The binder covers a long, mostly helical surface of Ribbon-helix-helix protein CopG domain-containing protein: two helical stretches and the short loop between them, with aromatic and aliphatic side chains scattered among charged ones. Every structure and outcome here comes from prediction, and none from measurement.

Target sequence: MSEVTFTFRVDEALKNQFATAAKKRDRTGAQLLRDFMREFVRQQEEAAEHDAWFRRQVQIGLDSANAGNLIPAAEVEARFAAKRAATRRRLDASAE

Starting binder, a 94-residue minibinder: SFGKELLEIAIKDKESFAEKVIDVLKKRGLKINEEKVRRIIKYILDYYGDLKNPNVAEIFYSLLESSAKNDEELKVASILADFFYSLVIALRSQ

Predicted complex (target, then binder):
């Protein structure tokens, strides 16, 4: 396994405060920074995957509509109203 | 009306529309990924003229709610759906 050094400038006061806070939790600053870097990368990857998925689903739906696979407007509006009502009931039920 | 107000904002400046939606979400104390929400809003607004078609609008409504993985995300999706429903109503009344 290969490791490399990542170096950056930081205010001395901030560095000391960070190191002190990490030690109180039985961690090193390096451990906390590595955890942050992993989570940051994971979040960027998830966002990109969701964006790609969302765009693909939109395109599939548009292609289907353009091919003539259409639902009458009144039925679409009824489906939306029913879905909205169901979502509101679920959110109300989960409120405590 | 609120839907007409949203339409005027969306026509004039997609960024302003997105910021209004984000402000509402934040005022409700919801934990949001602002960058992700902003991208989704602007992407949907790229189909602005197509939203008059109920079949196209329904695609976006379904995706907003079906992509929610938990109640927090569902609350966000519900609010987004309300904003876009209001916009669609305003578009169809032109």
């Amino acid at each position: 396994m290969s490791e490399v050094t990542f170096t950056f400038r930081v205010d001395e006061a901030l560095k000391n405060q960070f190191a002190t806070a990490a030690k109180k939790r039985d961690r090193t600053g390096a451990q906390l920074l590595r955890d942050f870097m992993r989570e940051f990368v994971r979040q960027q990857e998830e966002a990109a995957e969701h964006d790609a998925w969302f765009r693909r689903q939109v395109q599939i739906g548009l292609d289907s509509a353009n091919a003539g696979n259409l639902i009458p407007a009144a039925e679409v509006e009824a489906r939306f109203a029913a879905k909205r009502a169901a979502t509101r009931r679920r959110l109300d039920a989960s409120a405590e | 009306s609120f839907g007409k107000e949203l339409l005027e904002i969306a026509i004039k400046d997609k960024e302003s529309f997105a910021e209004k939606v984000i402000d509402v979400l934040k005022k409700r104390g919801l934990k949001i990924n602002e960058e992700k929400v902003r991208r989704i809003i602007k992407y949907i607004l790229d189909y602005y003229g197509d939203l008059k078609n109920p079949n196209v609008a329904e695609i976006f409504y379904s995706l907003l709610e079906s992509s929610a993985k938990n109640d927090e995300e569902l609350k966000v999706a519900s609010i987004l759906a309300d904003f876009f429903y209001s916009l669609v109503i305003a578009l169809r009344s032109q």

## Trial 1

Problem: What follows from Asp50→Tyr in the binder's third helix together with Glu58→Leu in its fourth?

Solution: The pair is predicted to be advantageous and gives the new working design. The starting binder has no reliable placement on the target. Now Tyr50 rests on target Leu62, and Leu58 nestles among target Val76, Arg79, Phe80 and Lys83. Both sites plausibly suit uncharged, greasy groups better than carboxylates, though neither change is tested alone.

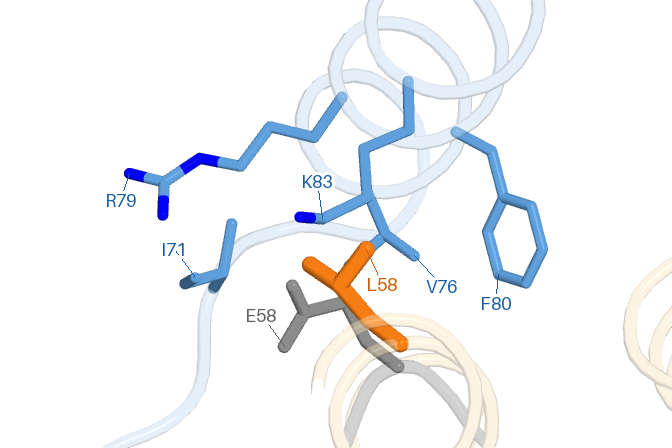
Glu58→Leu, with the old side chain gray, the new one orange, and target residues including Val76, Arg79, Phe80 and Lys83 blue. The close-ups each come from a single predicted structure, whose polar contacts are dashed; a bond that most other predictions lack is treated as absent in the text.

## Trial 2

Problem: How does Leu63→Pro fare in the binder's fourth helix?

Solution: It comes out ahead in the prediction and is kept. Proline retains leucine's contacts with target Trp53, Phe54 and Gln57 but leaves Val58. Elsewhere, binder Tyr43 and Tyr50 gain hydrogen bonds to the target's Arg55 backbone and Asn66, respectively. Proline often bends a helix, and here it may reseat the binder favorably.

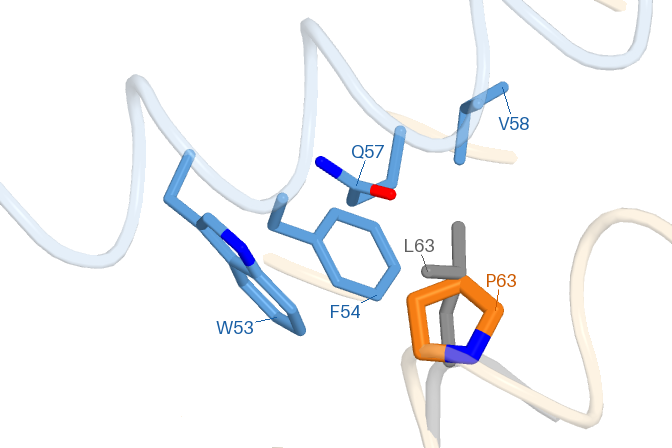
Leu63→Pro beside target Trp53, Phe54, Gln57 and Val58.

## Trial 3

Problem: What happens with Ile59→Lys and Phe60→Lys in the same helix?

Solution: The predicted loss is large, so the working design stands. Ile59 lies against target Val58, Gly61 and Leu62, and Phe60 against Val58; with the lysines, no dependable binding arrangement emerges. Burying charges on this nonpolar patch is probably too costly.

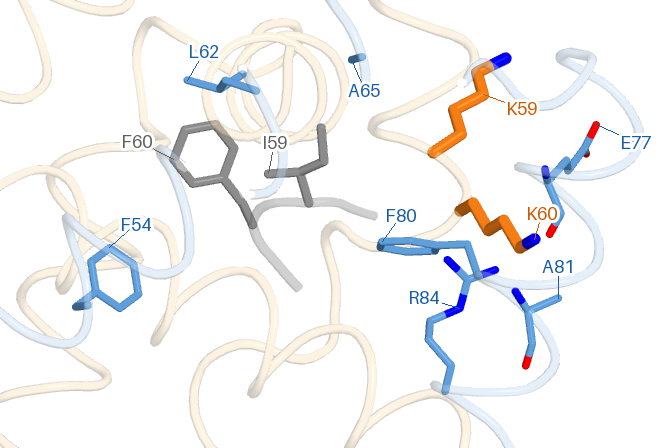
Ile59→Lys and Phe60→Lys, overlaid on the earlier pose, with target residues including Phe54, Leu62 and Phe80.

## Trial 4

Problem: Does Tyr47→Phe, in the binder's third helix, make a difference?

Solution: It is predicted to be tolerated, with no real advantage, and is not adopted. The ring still meets target Leu62, while the hydrogen bond to target Gln59 disappears with the hydroxyl. That bond apparently contributes little.

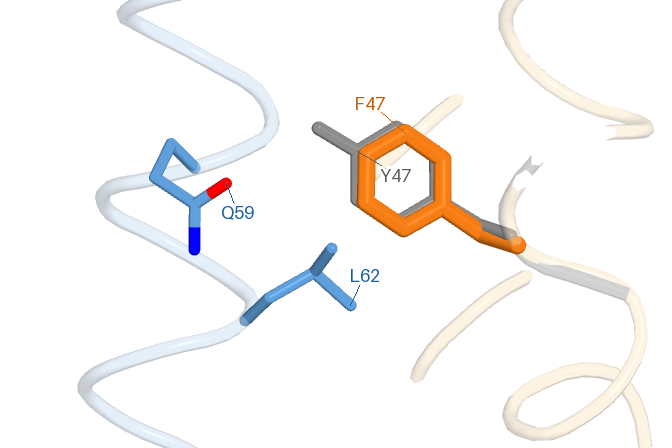
Tyr47→Phe with target Gln59 and Leu62.

## Trial 5

Problem: What does Pro63→Asn do to the binder?

Solution: The variant is predicted to bind more weakly, and proline stays. Asparagine touches target Phe54 and Gln57 but not Trp53, and the tyrosine hydrogen bonds gained in trial 2 vanish. This supports the idea that proline shapes the fit beyond its own position.

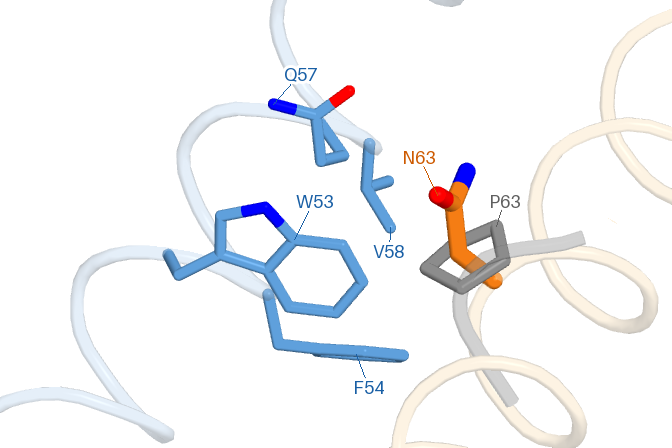
Pro63→Asn near target Trp53, Phe54, Gln57 and Val58.

## Trial 6

Problem: How does the binder respond to Phe60→Glu in its fourth helix and Leu74→Pro in its fifth?

Solution: The combination is predicted to be severely damaging and is discarded. Phe60 covers target Val58, and Leu74 meets target Thr87, Arg90 and Leu91, whereas the variant cannot be placed with confidence. A charge against valine, a proline disrupting the helix, or both could be responsible.

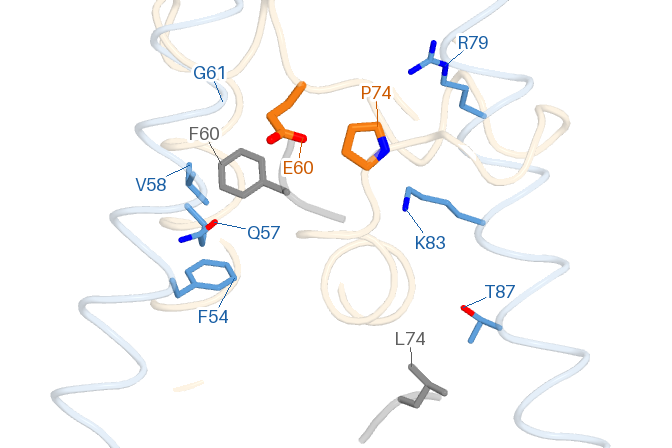
Phe60→Glu and Leu74→Pro, superimposed on the earlier pose, with target residues including Phe54, Val58 and Thr87.

## Trial 7

Problem: What comes of Pro54→Glu and Asn55→Asp, early in the binder's fourth helix?

Solution: They come out far behind in the prediction, and neither is kept. Position 54 still touches target Ala73 and Val76, and position 55 keeps its contacts with target Leu70 and Ile71, including the backbone hydrogen bond. Binder Tyr85 leaves target Glu77, but the contacts hardly explain so large a loss.

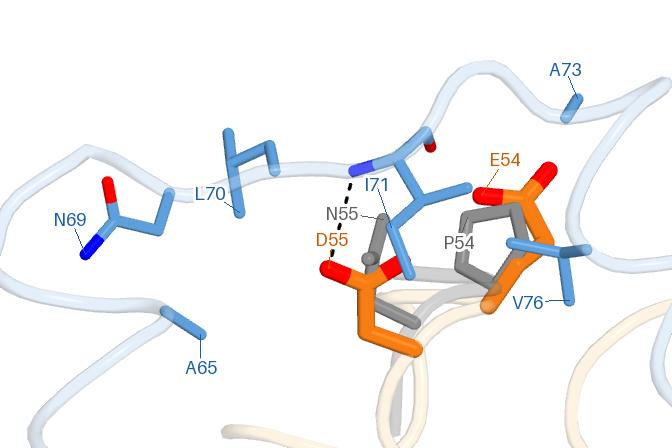
Pro54→Glu and Asn55→Asp beside target Leu70, Ile71, Ala73 and Val76.

## Trial 8

Problem: What is the effect of Tyr43→Ile in the binder's third helix?

Solution: This variant is predicted to bind more tightly and becomes the working design. Isoleucine stays against target Phe54 and Arg55, trades Val58 for Asp51, and gives up the hydrogen bond to the Arg55 backbone. Binder Tyr50 also loses its hydrogen bond. However, binder Ile40 reaches target His50, and binder Asp46 forms a salt bridge with Arg55, suggesting that the smaller side chain lets the helix settle closer.

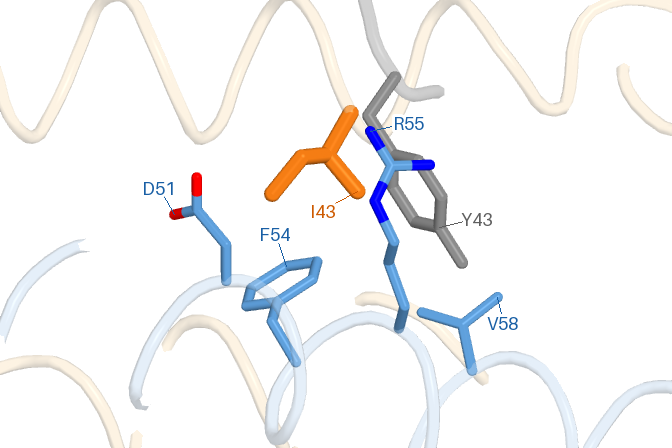
Tyr43→Ile among target Asp51, Phe54, Arg55 and Val58.

## Trial 9

Problem: How does Ile43→Glu compare at the same binder position?

Solution: It brings a predicted loss, so isoleucine remains. Glutamate abandons the packing against target Phe54 and Arg55 and puts its negative charge near that of target Asp51. Repulsion and lost nonpolar contact probably both matter.

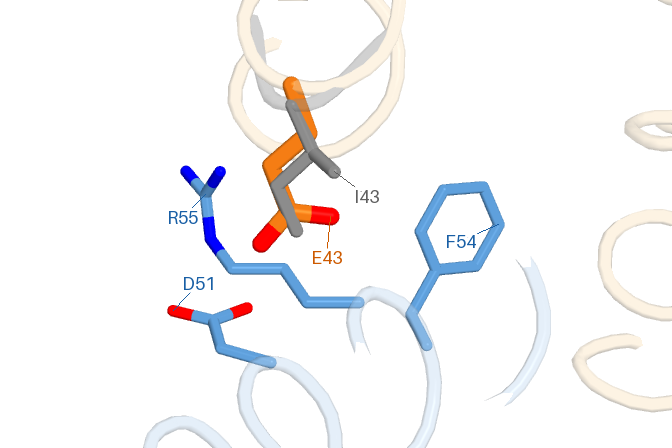
Ile43→Glu with target Asp51, Phe54 and Arg55.

## Trial 10

Problem: What does the binder change Asn55→Asp do by itself?

Solution: It is predicted to be damaging and is dropped. The hydrogen bond to the target's Ile71 backbone survives, while packing shifts from target Leu70 to Ile71. That shift explains little, though a neutral amide may suit this greasy loop better than a charge.

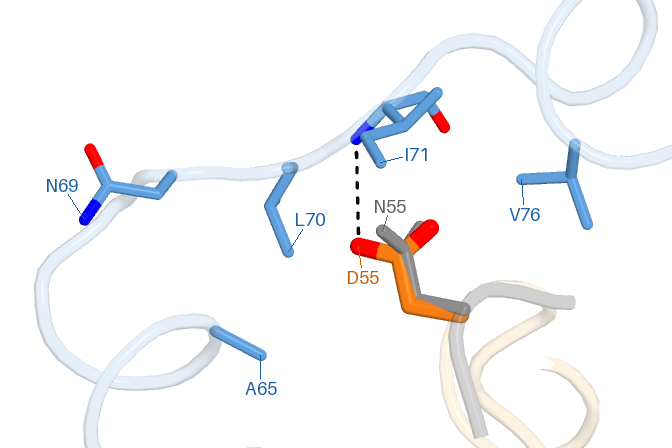
Asn55→Asp near target Asn69, Leu70 and Ile71.

## Trial 11

Problem: What happens when Ile43→Glu accompanies Tyr50→Asp in the binder's third helix?

Solution: Binding is predicted to be much weaker, and the working design is unchanged. Glu43 forms a salt bridge with target Arg55 but again lies near target Asp51. Asp50 has no lasting contact, whereas tyrosine leans on target Leu62. Since Ile43→Glu alone costs less, removing the tyrosine probably adds to the damage.

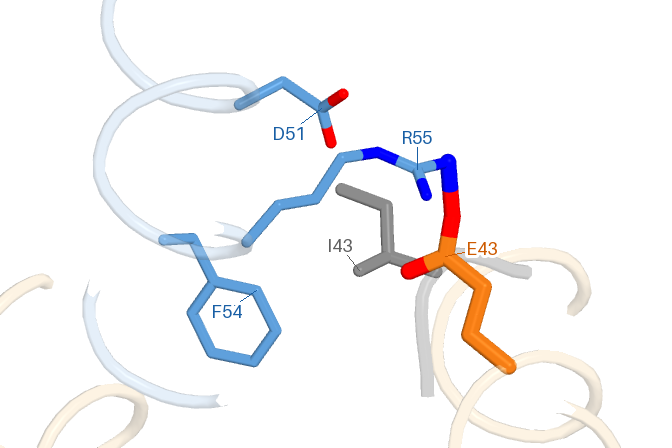
Ile43→Glu in this variant, beside target Asp51, Phe54 and Arg55.

## Trial 12

Problem: How do Phe60→Leu and Ser78→Leu fare, in the binder's fourth and fifth helices?

Solution: Together they yield a predicted gain, and both are carried forward. Leu60 preserves the contact with target Val58. Ser78 only grazes target Thr87, whereas Leu78 lies along target Arg84, whose backbone gains a hydrogen bond with binder Tyr61. Leucine may suit arginine's hydrocarbon stem, but the credit cannot be divided between the changes.

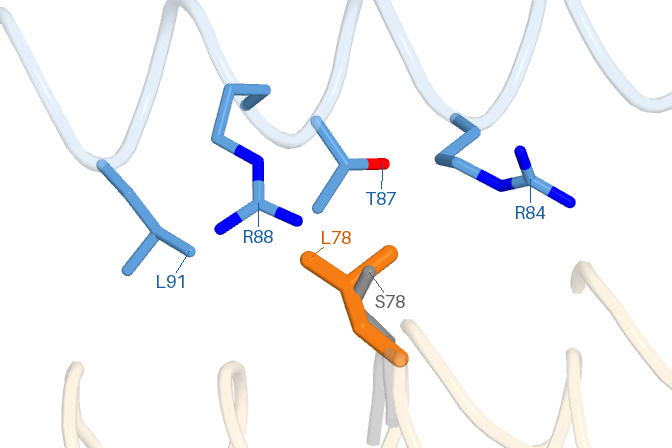
Ser78→Leu with target Arg84, Thr87, Arg88 and Leu91.

## Trial 13

Problem: What do Val56→Leu and Ser62→Asp do in the binder's fourth helix?

Solution: They come out about level in the prediction and are left out. Like valine, Leu56 only brushes the target around Leu62. Asp62 turns a glancing contact with target Lys83 into a salt bridge, but binder Ala57 and Leu60 part from target Phe80 and Val58, respectively. These effects may cancel.

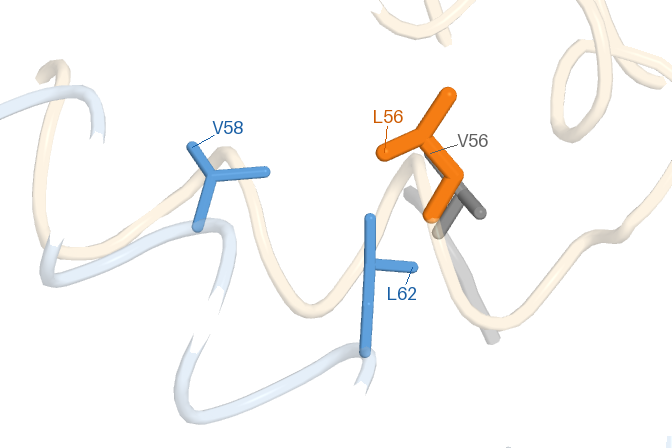
Val56→Leu near target Val58 and Leu62.

## Trial 14

Problem: What results from Leu64→Tyr in the binder's fourth helix with Leu74→Gln in its fifth?

Solution: A large predicted loss rules the pair out. Tyr64 still meets target Phe54, but Gln74 gives up leucine's packing against target Thr87 and Leu91 and merely skims Arg90. Binder Ile44 also leaves Phe54, and binder Arg39 loses its salt bridge to target Asp51. Polarity at 74 or bulk at 64 could be to blame.

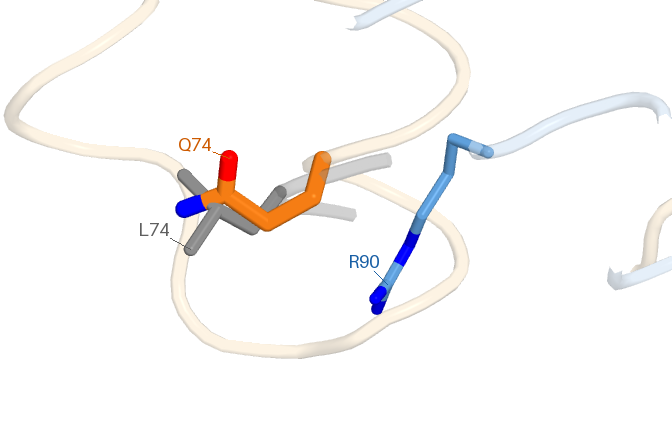
Leu74→Gln beside target Arg90, with the old binder overlaid on the new pose.

## Trial 15

Problem: How does Ile40→Val play out in the binder's third helix?

Solution: The change is predicted to be roughly neutral, and isoleucine stays. The shorter valine keeps target Phe54 but loses His50. Binder Arg39 swaps its salt bridge with target Asp51 for a hydrogen bond to that histidine, perhaps compensating in part.

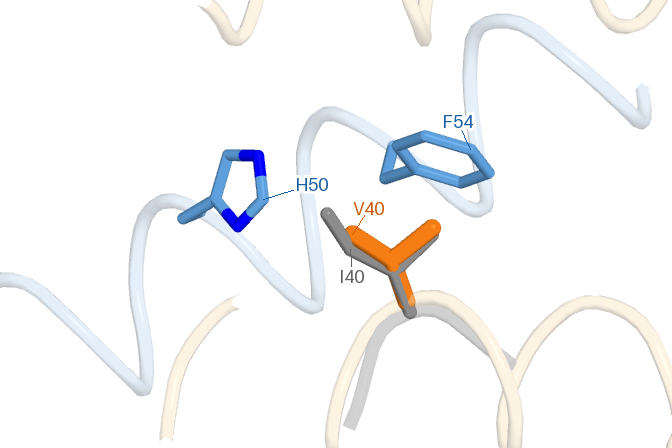
Ile40→Val with target His50 and Phe54.

## Trial 16

Problem: What is the effect of Leu58→Trp in the binder's fourth helix?

Solution: The variant is predicted to bind far more weakly and is set aside. Tryptophan retains target Arg79 and Phe80 but loses Val76 and Lys83, and binder Tyr61 loses its hydrogen bonds to the target backbone at Lys83 and Arg84. The broad ring seems too bulky for a site that leucine fits.

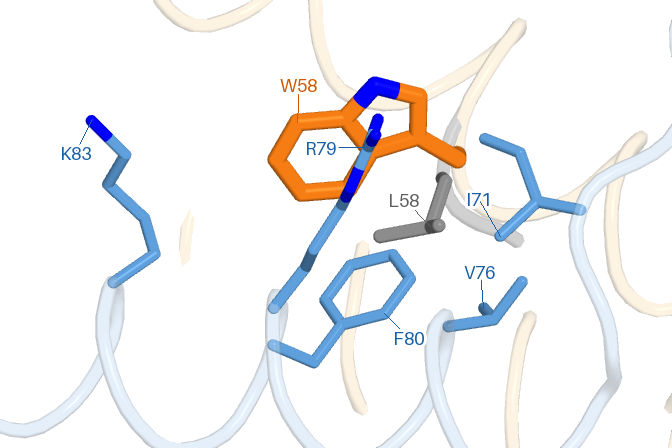
Leu58→Trp among target Val76, Arg79, Phe80 and Lys83.

## The resulting design

The best design overall is that of trial 12, carrying Tyr43→Ile, Asp50→Tyr, Glu58→Leu, Phe60→Leu, Leu63→Pro and Ser78→Leu. It comes out far ahead of the start in the prediction, with a confidently modelled interface.

Final sequence: SFGKELLEIAIKDKESFAEKVIDVLKKRGLKINEEKVRRIIKIILDYYGYLKNPNVALILYSPLESSAKNDEELKVALILADFFYSLVIALRSQ

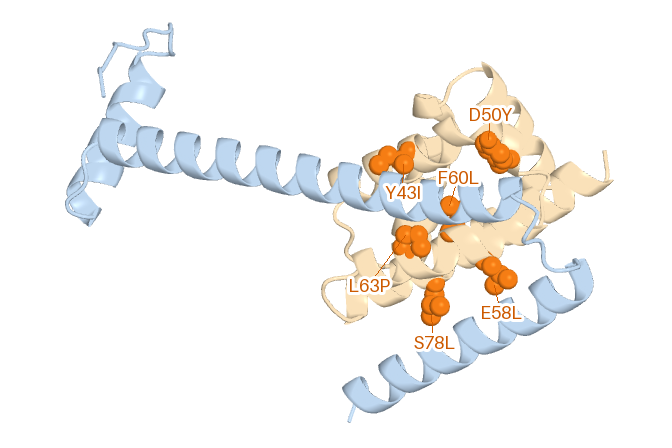
The whole final complex, with the target pale blue, the binder pale orange and side chains that differ from the start as orange spheres.

## What this target wants

The predictions favor nonpolar side chains of moderate size along the binder's third, fourth and fifth helices. Single changes support isoleucine at 43 and proline at 63, both against target Phe54; leucine at 58, against target Val76 and Phe80; and neutral asparagine at 55, hydrogen-bonded to the target loop.

Paired changes point less directly to Tyr50, Ile59 and Leu60 over the patch formed by target Val58 and Leu62, and to Leu74 and Leu78 along target Arg84, Thr87 and Leu91. In the model, binder Tyr61 adds hydrogen bonds to the target backbone, and salt bridges flank the packing.

There is some predicted freedom at binder positions 40 and 47, which accept valine and phenylalanine, respectively. The predictions disfavor acids at 43 and 55, tryptophan at 58 and asparagine at 63, and probably also charges at 50, 59 and 60 or losing the leucine at 74. A new salt bridge brings no predicted gain in the variants that give up nonpolar packing without replacing it.